Refining an antibody Fv against a phosphomannomutase

The target was phosphomannomutase from Lacipirellula parvula, possibly a single domain of it.

Target sequence: MNAAVATYSVPRTFAELPYTHSWLQICQHAERLGRAEITEFDTNLEGTWLRFECDGYQFSVGECGSRVQLTVNDSDCRAELLVEVTEHFAALLAPHMRHC

Starting antibody, numbered sequentially along each chain: VH: QVQLQESGAEVMKPGASVKISCKATGYTFTDYYMEWVKQRPGHGLEWIGEIDPEDGDTYYNEKFKGKATFTADTSSNTAYMQLSSLTSEDSAVYYCARREALALYWGQGTTLTVSS VL: DIELTQSPATLSVTPGDSVSLSCRASQSIFINLHWYQQKSHESPRLLIKYASVRESGIPSRFSGSGSGTDFTLSINSVETEDFGMYFCQQYNFWRVTFGGGTKLEIK

A model of the two together, with the target as the first chain:
Amino acid sequence: MNAAVATYSVPRTFAELPYTHSWLQICQHAERLGRAEITEFDTNLEGTWLRFECDGYQFSVGECGSRVQLTVNDSDCRAELLVEVTEHFAALLAPHMRHC
Amino acid sequence: QVQLQESGAEVMKPGASVKISCKATGYTFTDYYMEWVKQRPGHGLEWIGEIDPEDGDTYYNEKFKGKATFTADTSSNTAYMQLSSLTSEDSAVYYCARREALALYWGQGTTLTVSS
Amino acid sequence: DIELTQSPATLSVTPGDSVSLSCRASQSIFINLHWYQQKSHESPRLLIKYASVRESGIPSRFSGSGSGTDFTLSINSVETEDFGMYFCQQYNFWRVTFGGGTKLEIK
């Protein structure tokens, strides 16, 4: 459809997870993703978000109501990397991760 | 080597209760939620709910509240589902499944037949 | 609640045919859709996770695609062992839901 997208990258929200953890837990968990480097952590009236770089892409874990959304800065990011990031943060839904 | 071994087939009368077991081997039992799923003959899959095997917290599909009760025994690595006040509508295959992140890994199923 | 609608309900094919099975979500589930195969008298087996990633040990003739609300499971050159039921599944907000299934049967 939009093969003629402009020359800059288009962000893509690729996953959404329950918001059940503190931002300290989320940040600590992001640090455990190998090859990831946290680039930004910020908060404002609309919510909190964390950004990190992985494999040359900028990812974001952002507050959206009762959920967190996972976003990548380039919609052409390969599916395998999106799945790796999604599974990593979905691990926060495991029982033992609730007790950090 | 990961296995979920469910108890054998059951034939029950209406009004009775039954307890289905699901023994987990090959992984750390308390690291994953255990899901329970109903499949009636010729029908799709219905999610019953899940249990946190570490602390025993449960989450039920509203449709099955009052019908199903989950427990877990960490000393035997076994999850249980009790079905109460059985009717013919409870005749089905019941699966336990380990949830890893967002996907499911299934036991072999337990066939329950409720007949008058 | 999120509903998953699978179509068609039944696909009748000859071994060697290529087929596509559809799963549509009532609202966006992003890439969070999983596909299972259930052969007669067996439990479901995970085929594809997160819309497109084949589980270890699954033959390469199985592939998945889609995101958002529209998802497809493709089987390139169906083999006789592939006949059975196929289900899609999502997990969102502490709830699991399944599609109604597609039966793949021999023509």

Every structure and binding outcome here was computed, and none was measured.

Round one made the replacement light-chain Asn92→Ser, where the asparagine grazed the target's Glu16. Predicted binding was essentially unchanged, and the starting design remained the incumbent. Serine made no steady contact, and light-chain Ile31 lost its packing on target Leu82, so neither contact seemed to matter much.

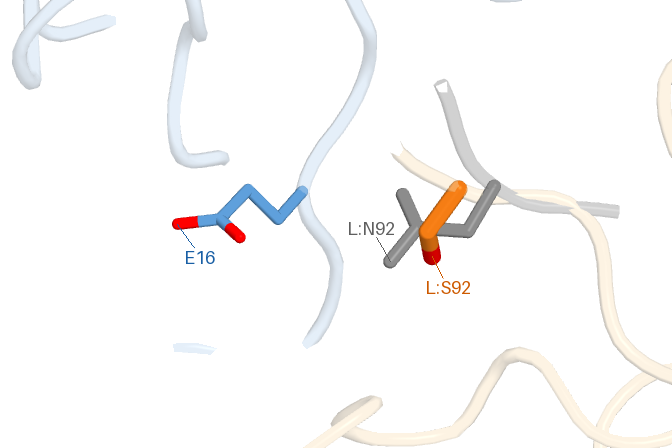
Light-chain Asn92→Ser beside target Glu16, with the old side chain gray, the new one orange and target residues blue. These views use one predicted model apiece and draw its polar contacts as dashes; some don't hold up in repeat predictions, and the text doesn't count them.

Round two combined heavy-chain Tyr33→Asp + Glu54→Gly with light-chain Ile31→Lys. Tyr33 packed on target Pro95 and hydrogen-bonded to Arg98, while Glu54 brushed Pro95, His96 and His99. Ile31 lay against target Phe14 and Leu82, with a backbone-to-backbone hydrogen bond to Phe14. The variant was far less likely to bind, by the model, and could not be placed reliably. Lysine may have suited that hydrophobic patch poorly, though it was not tested alone.

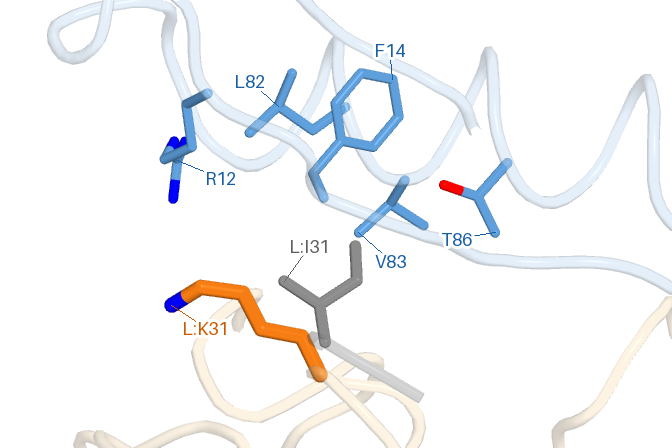
Light-chain Ile31→Lys near target Arg12, Phe14 and Leu82.

Round three tried heavy-chain Asp31→Glu with light-chain Phe30→Val + Ile31→Val. Asp31 skimmed target Ala94, Pro95 and His96, while Phe30 covered the target strand from Thr13 to Glu16, next to Ile31 on Phe14. Predicted binding was sharply reduced. No dependable arrangement emerged, perhaps because two smaller side chains covered too little of the strand.

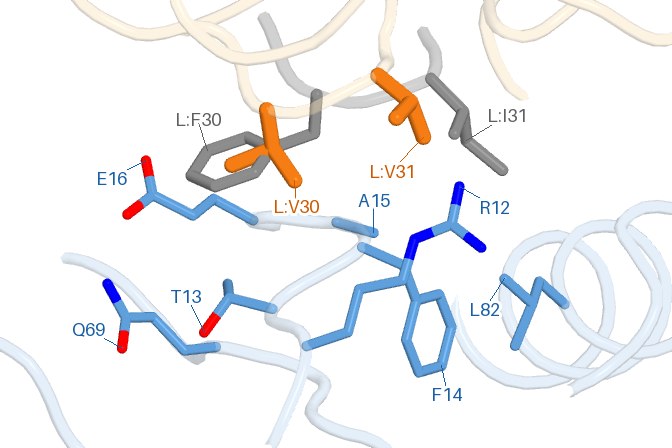
Light-chain Phe30→Val + Ile31→Val along target Thr13 to Glu16.

Round four paired heavy-chain Tyr33→Asn with light-chain Asn32→Ala + Tyr50→Trp. Tyr33 held target Pro95 and Arg98, Asn32 lightly touched Ala15, Glu16 and Thr86, and Tyr50 rested on helical Val83, Thr86 and Glu87. The set was predicted to be strongly deleterious. The antibody shifted: Asn33 bonded to the backbone of target His96, Ala32 had no steady partner, and Trp50 kept only Val83. The backbone bond to target Phe14 disappeared, suggesting that the strand contact had been pulled out of alignment.

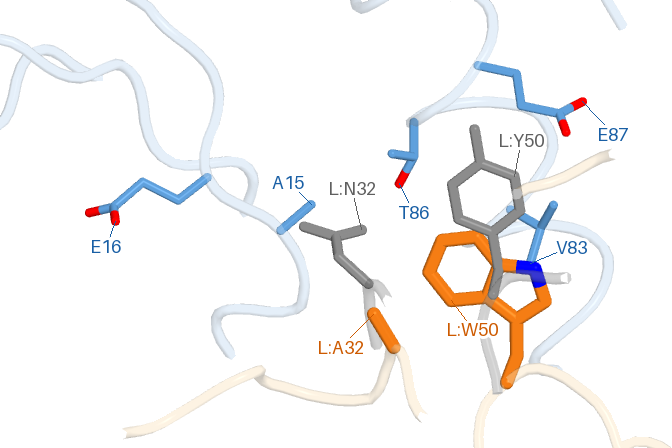
Light-chain Tyr50→Trp + Asn32→Ala near target Ala15, Glu16, Val83, Thr86 and Glu87.

Round five tested light-chain Asn32→Leu alone, at that same loose contact with target Ala15, Glu16 and Thr86. Predicted binding improved greatly, and this design became the incumbent. Leucine packed on target Ala15. A nonpolar side chain probably fitted against the methyl group better than an amide, which must give up water to be buried.

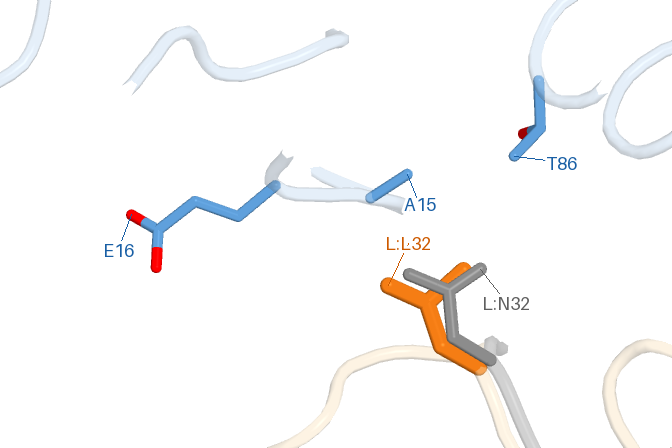
Light-chain Asn32→Leu among target Ala15, Glu16 and Thr86.

Round six brought heavy-chain Asp31→Glu + Tyr32→His together with light-chain Leu32→Arg. In the incumbent, Asp31 packed on and hydrogen-bonded to target His96, Tyr32 grazed Pro95, and Leu32 sat on Ala15. By the model, binding became much less likely. No reliable placement was found, and a long, charged arginine at a site that had favored leucine was one plausible cause.

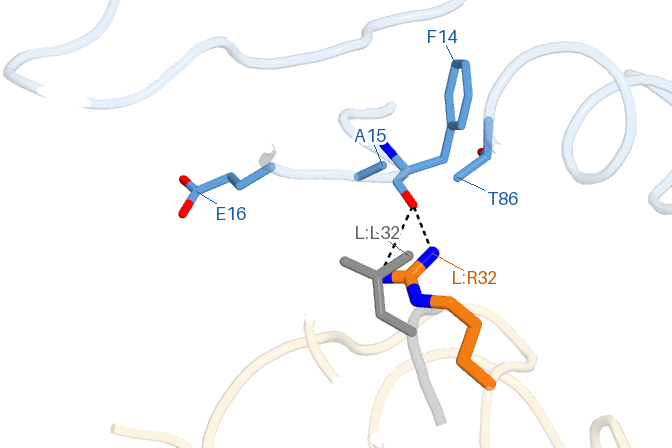
Light-chain Leu32→Arg near target Phe14, Ala15, Glu16 and Thr86.

Round seven made the single replacement light-chain Asn92→Gly, at a residue now just reaching target Arg67. It was predicted to destabilize the complex severely. Glycine made no steady contact, while heavy-chain Ala101 and light-chain Tyr50 gained contacts with target Glu87. These changes did not explain the result. Since serine had been tolerated in the starting design, glycine may have made the loop too flexible.

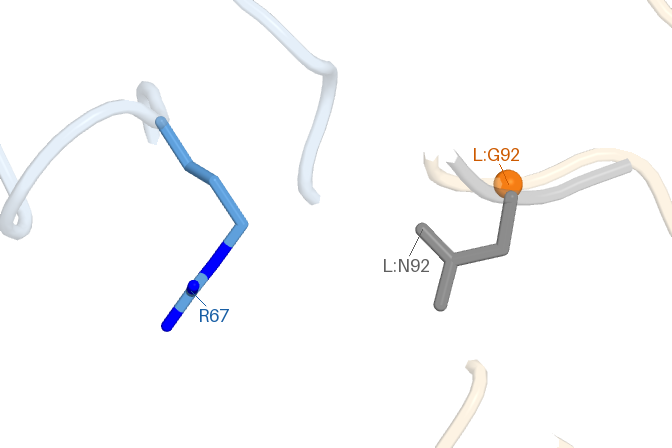
Light-chain Asn92→Gly beside target Arg67.

Round eight joined heavy-chain Tyr33→Asp to light-chain Phe30→Tyr + Leu32→Asn. The old residues packed on target Pro95, the Thr13 to Glu16 strand and Ala15, respectively. Predicted binding was reduced. Asp33 formed a salt bridge with target Arg98, and Tyr30 kept the strand while adding a hydrogen bond to Glu16, but Asn32 made only glancing contacts. Giving up the leucine probably outweighed any gains.

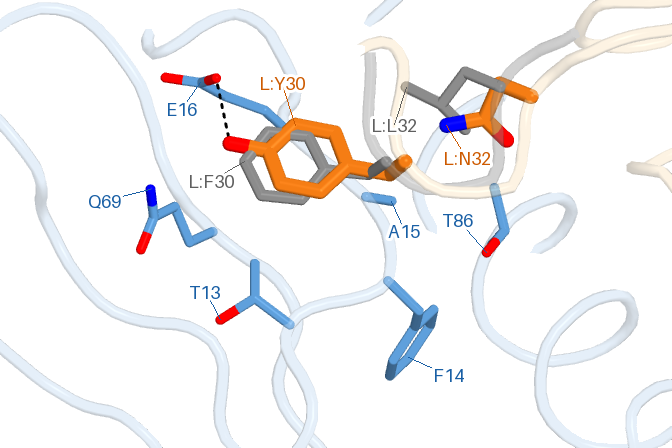
Light-chain Phe30→Tyr + Leu32→Asn near target Thr13 to Glu16 and Thr86.

Round nine combined heavy-chain Tyr33→Asp + Asp55→Tyr with light-chain Val53→Ile. Tyr33 lay on target Pro95, Asp55 formed a salt bridge with Arg98, and Val53 touched Val83. The combination was predicted to be beneficial and became the incumbent. Asp33 kept target Pro95 and paired with Arg98, Tyr55 packed on His99, and Ile53 spread across Ala79, Glu80 and Val83. Moving the salt bridge may have freed position 55 for packing, although no replacement could be credited separately.

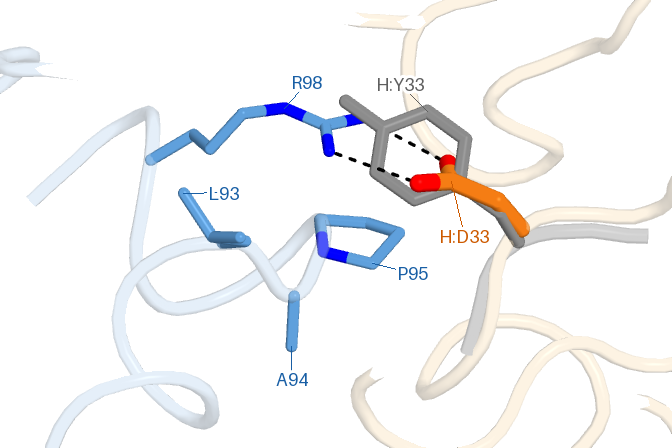
Heavy-chain Tyr33→Asp near target Pro95 and Arg98.

Round ten tried heavy-chain Tyr32→Asp with light-chain Arg95→Asn + Val96→Asn. Tyr32 only brushed target Pro95, and the other two had no steady partners. The effect was predicted to be about neutral, so the incumbent stayed. The new residues were just as peripheral. Light-chain Phe93 gained packing on target Leu17 and Leu93, perhaps offsetting losses that included the salt bridge from light-chain Lys49 to target Glu87.

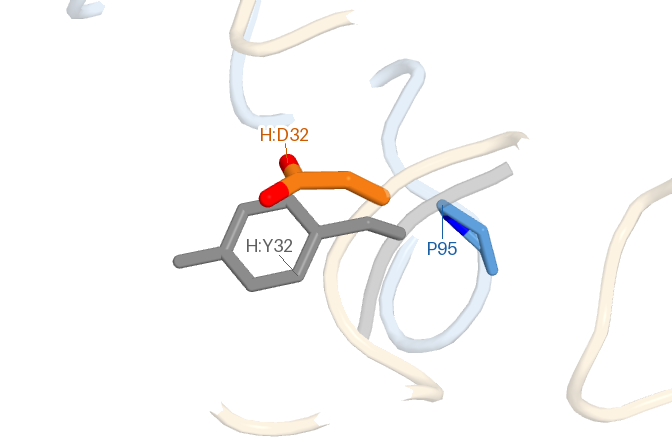
Heavy-chain Tyr32→Asp beside target Pro95.

Round eleven took heavy-chain Tyr55→Asp with light-chain Phe30→Gly + Leu32→Asn, replacing residues that packed on target His99, the Thr13 to Glu16 strand and Ala15. Predicted binding fell steeply. Asp55 found no steady partner, Gly30 and Asn32 only skimmed the strand, and the antibody shifted, losing heavy-chain packing on target Pro95. Too little side-chain surface apparently remained to hold it in place.

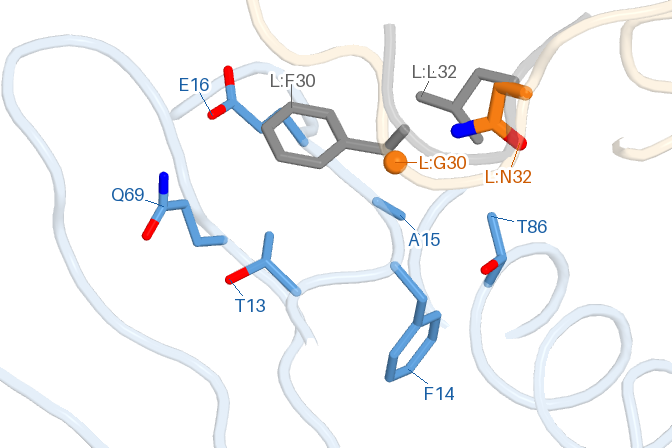
Light-chain Phe30→Gly + Leu32→Asn near target Thr13 to Glu16 and Thr86.

Round twelve made heavy-chain Tyr32→Phe + Asp57→Ile and light-chain Tyr91→Leu. Asp57 hydrogen-bonded to target His99, while the tyrosines grazed Pro95 and Leu93, respectively. This variant was less likely to bind, by the model. Phe32 lost contact, Ile57 hardly reached target Arg98, and Leu91 packed on Met97. The antibody again slid off target Pro95, which may have cost more than the new packing returned.

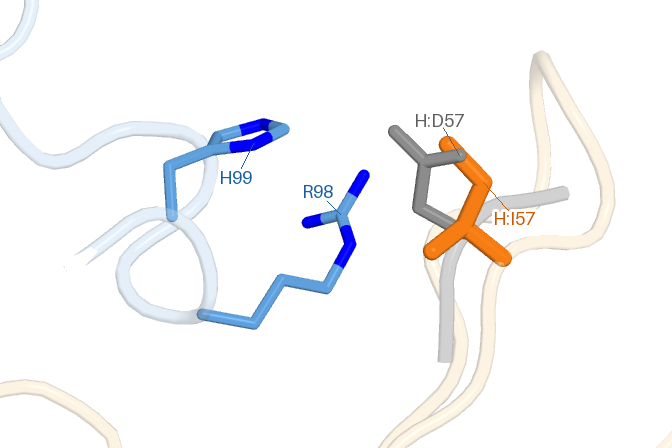
Heavy-chain Asp57→Ile near target Arg98 and His99.

Round thirteen combined heavy-chain Tyr32→Asp with light-chain Glu55→Leu + Trp94→Glu. Tyr32 brushed target Pro95, Glu55 had no steady contact, and Trp94 packed on Pro18, Leu93 and Arg98. These replacements were predicted to stabilize the complex, giving a new incumbent. Asp32 and Leu55 stayed peripheral, and Glu94 just reached target Arg67. Nearby, the light-chain Asn92 backbone bonded to target Arg67 and light-chain Phe93 gained Leu17, though heavy-chain hydrogen bonds to target His96 and His99 were lost. Removing the bulky tryptophan may have let its loop settle, but the cause was not isolated.

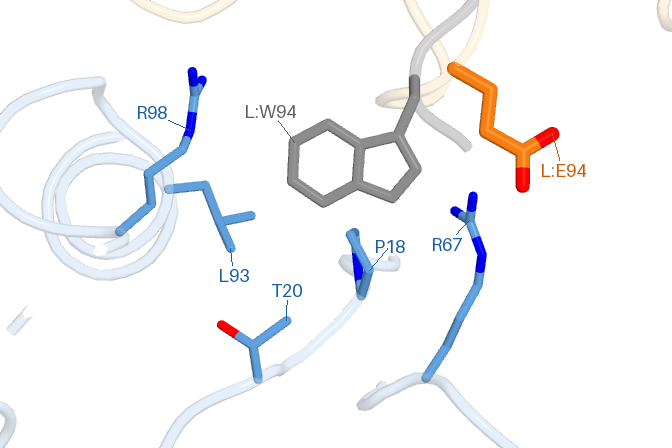
Light-chain Trp94→Glu near target Pro18, Arg67, Leu93 and Arg98.

Round fourteen tested heavy-chain Asp31→Arg + Arg99→Gln with light-chain Phe30→Ser. Asp31 skimmed target Ala94 and Pro95, Arg99 sat close to the like-charged target Arg98, and Phe30 covered the strand. The set was predicted to be highly deleterious. Arg31 and Gln99 made only faint contacts, and Ser30 kept just target Phe14. Heavy-chain Glu50 picked up target Arg98, but heavy-chain Asp33 lost both it and Pro95. Any relief from charge repulsion was probably outweighed by lost packing.

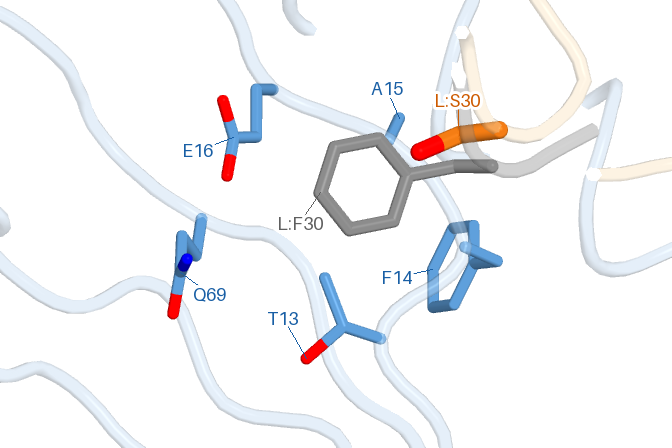
Light-chain Phe30→Ser along target Thr13 to Glu16.

Round fifteen made heavy-chain Asp52→Thr + Tyr55→Gln and light-chain Phe93→Met. Asp52 packed on target Pro95 and paired with Arg98, Tyr55 lay on His99, and Phe93 spanned Leu17, Pro18, Ala90 and Leu93. Predicted binding was greatly reduced. Thr52 offered target Arg98 only a hydrogen bond, Gln55 scarcely touched His99, and Met93 kept only Leu17 and Pro18. Losing a charge pair and two aromatic surfaces likely contributed.

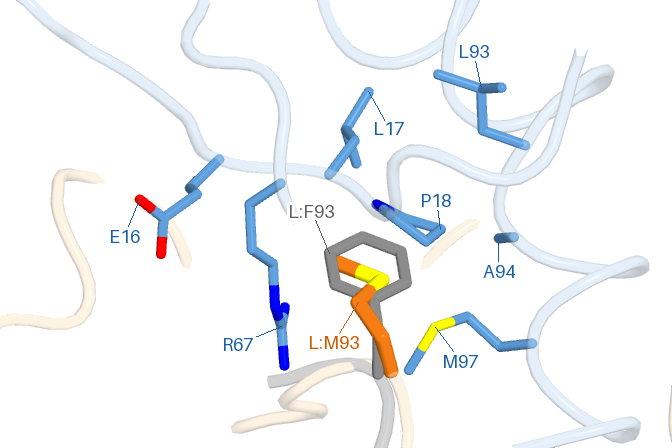
Light-chain Phe93→Met near target Leu17, Pro18 and Leu93.

Round sixteen paired heavy-chain Leu102→Phe with light-chain Lys49→Glu + Phe93→Val. Leu102 grazed target Ala90, Lys49 formed a salt bridge with Glu87, and Phe93 bridged the strand and helix around Leu17 and Leu93. The model found this design far less likely to bind. Phe102 reached target Leu17, but Val93 retained only Pro18, and Glu49 faced the negative Glu87. Repulsion and an underfilled hydrophobic patch were both plausible causes.

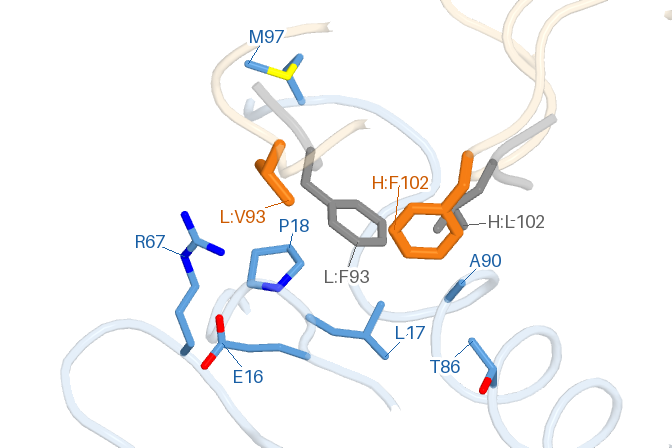
Light-chain Phe93→Val and heavy-chain Leu102→Phe near target Leu17, Pro18 and Ala90.

Round seventeen tried heavy-chain Asp33→Tyr + Tyr55→Asp with light-chain Ile53→Val, restoring starting residues. Asp33 held target Pro95 and Arg98, Tyr55 touched His99, and Ile53 covered Ala79, Glu80 and Val83. The reversal was predicted to destabilize the complex. The antibody shifted, with Tyr33 moving to target His96, Asp55 unpaired and Val53 touching only Ala79. This supported the value of round nine's replacements as a group.

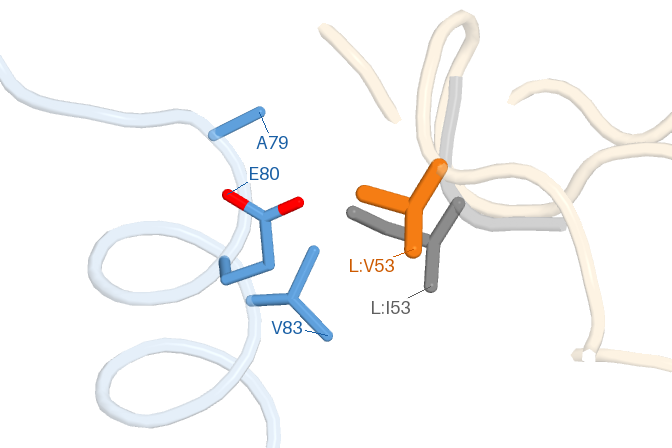
Light-chain Ile53→Val against target Ala79, Glu80 and Val83.

Round eighteen combined heavy-chain Asp31→Tyr + Asp32→Leu with light-chain Ile31→Glu. Both aspartates lay at the fringe of target Pro95, while Ile31 packed on Phe14 and bonded to its backbone. Predicted binding dropped sharply. Tyr31 brushed target His96, Leu32 made no steady contact, and Glu31 traded Phe14 for a salt bridge with Arg12. Heavy-chain contacts with target Pro95 and Arg98 were also lost, and one new charge pair apparently could not compensate.

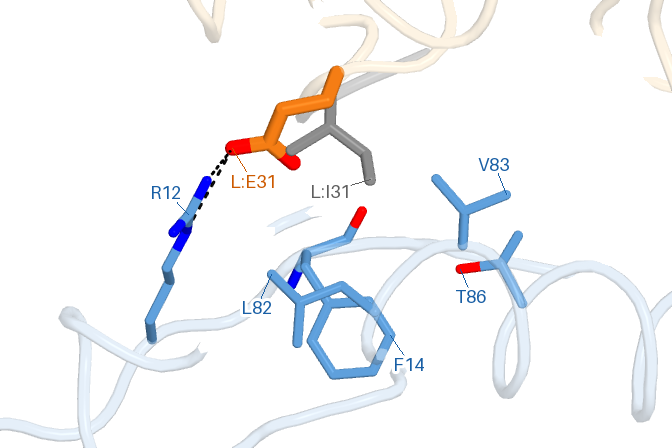
Light-chain Ile31→Glu near target Arg12 and Phe14.

The best design was therefore the incumbent from round thirteen, far more likely to bind than the start, by the model, and with a confidently predicted interface. It carried heavy-chain Tyr32→Asp + Tyr33→Asp + Asp55→Tyr and light-chain Asn32→Leu + Val53→Ile + Glu55→Leu + Trp94→Glu.

Final sequence: VH: QVQLQESGAEVMKPGASVKISCKATGYTFTDDDMEWVKQRPGHGLEWIGEIDPEYGDTYYNEKFKGKATFTADTSSNTAYMQLSSLTSEDSAVYYCARREALALYWGQGTTLTVSS VL: DIELTQSPATLSVTPGDSVSLSCRASQSIFILLHWYQQKSHESPRLLIKYASIRLSGIPSRFSGSGSGTDFTLSINSVETEDFGMYFCQQYNFERVTFGGGTKLEIK

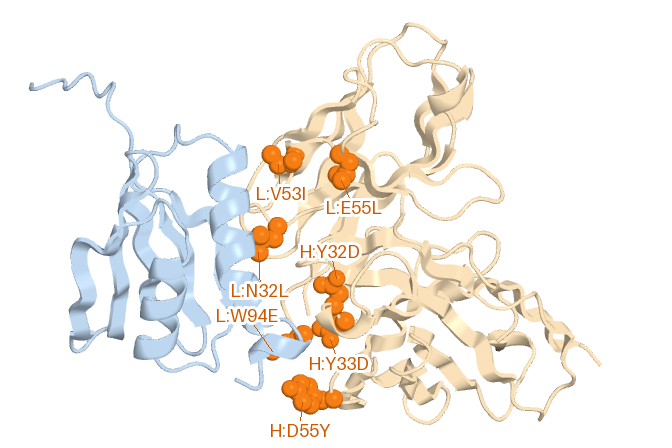
The whole final complex, with the target pale blue, the binder pale orange and side chains that differ from the start as orange spheres.

Overall, the predictions favored nonpolar cover on the target's Thr13 to Glu16 strand: an aromatic ring at light-chain 30, isoleucine at 31 with its backbone bond to target Phe14, and leucine at 32, the only gain traced to a single replacement. Evidence from combined replacements favored light-chain Phe93 across target Leu17, Pro18, Ala90 and Leu93, with light-chain Ile53, Tyr50 and a positive Lys49 along the target helix from Ala79 to Glu87. On the heavy chain, it favored aspartates at 33 and 52 against target Pro95 and Arg98, and tyrosine at 55 against target His99.

The predictions disfavored glycine at light-chain 92. They also disfavored combinations that shrank light-chain 30 or 93, put a charge at light-chain 31 or 32, set an acid against target Glu87, or pulled the heavy chain off target Pro95.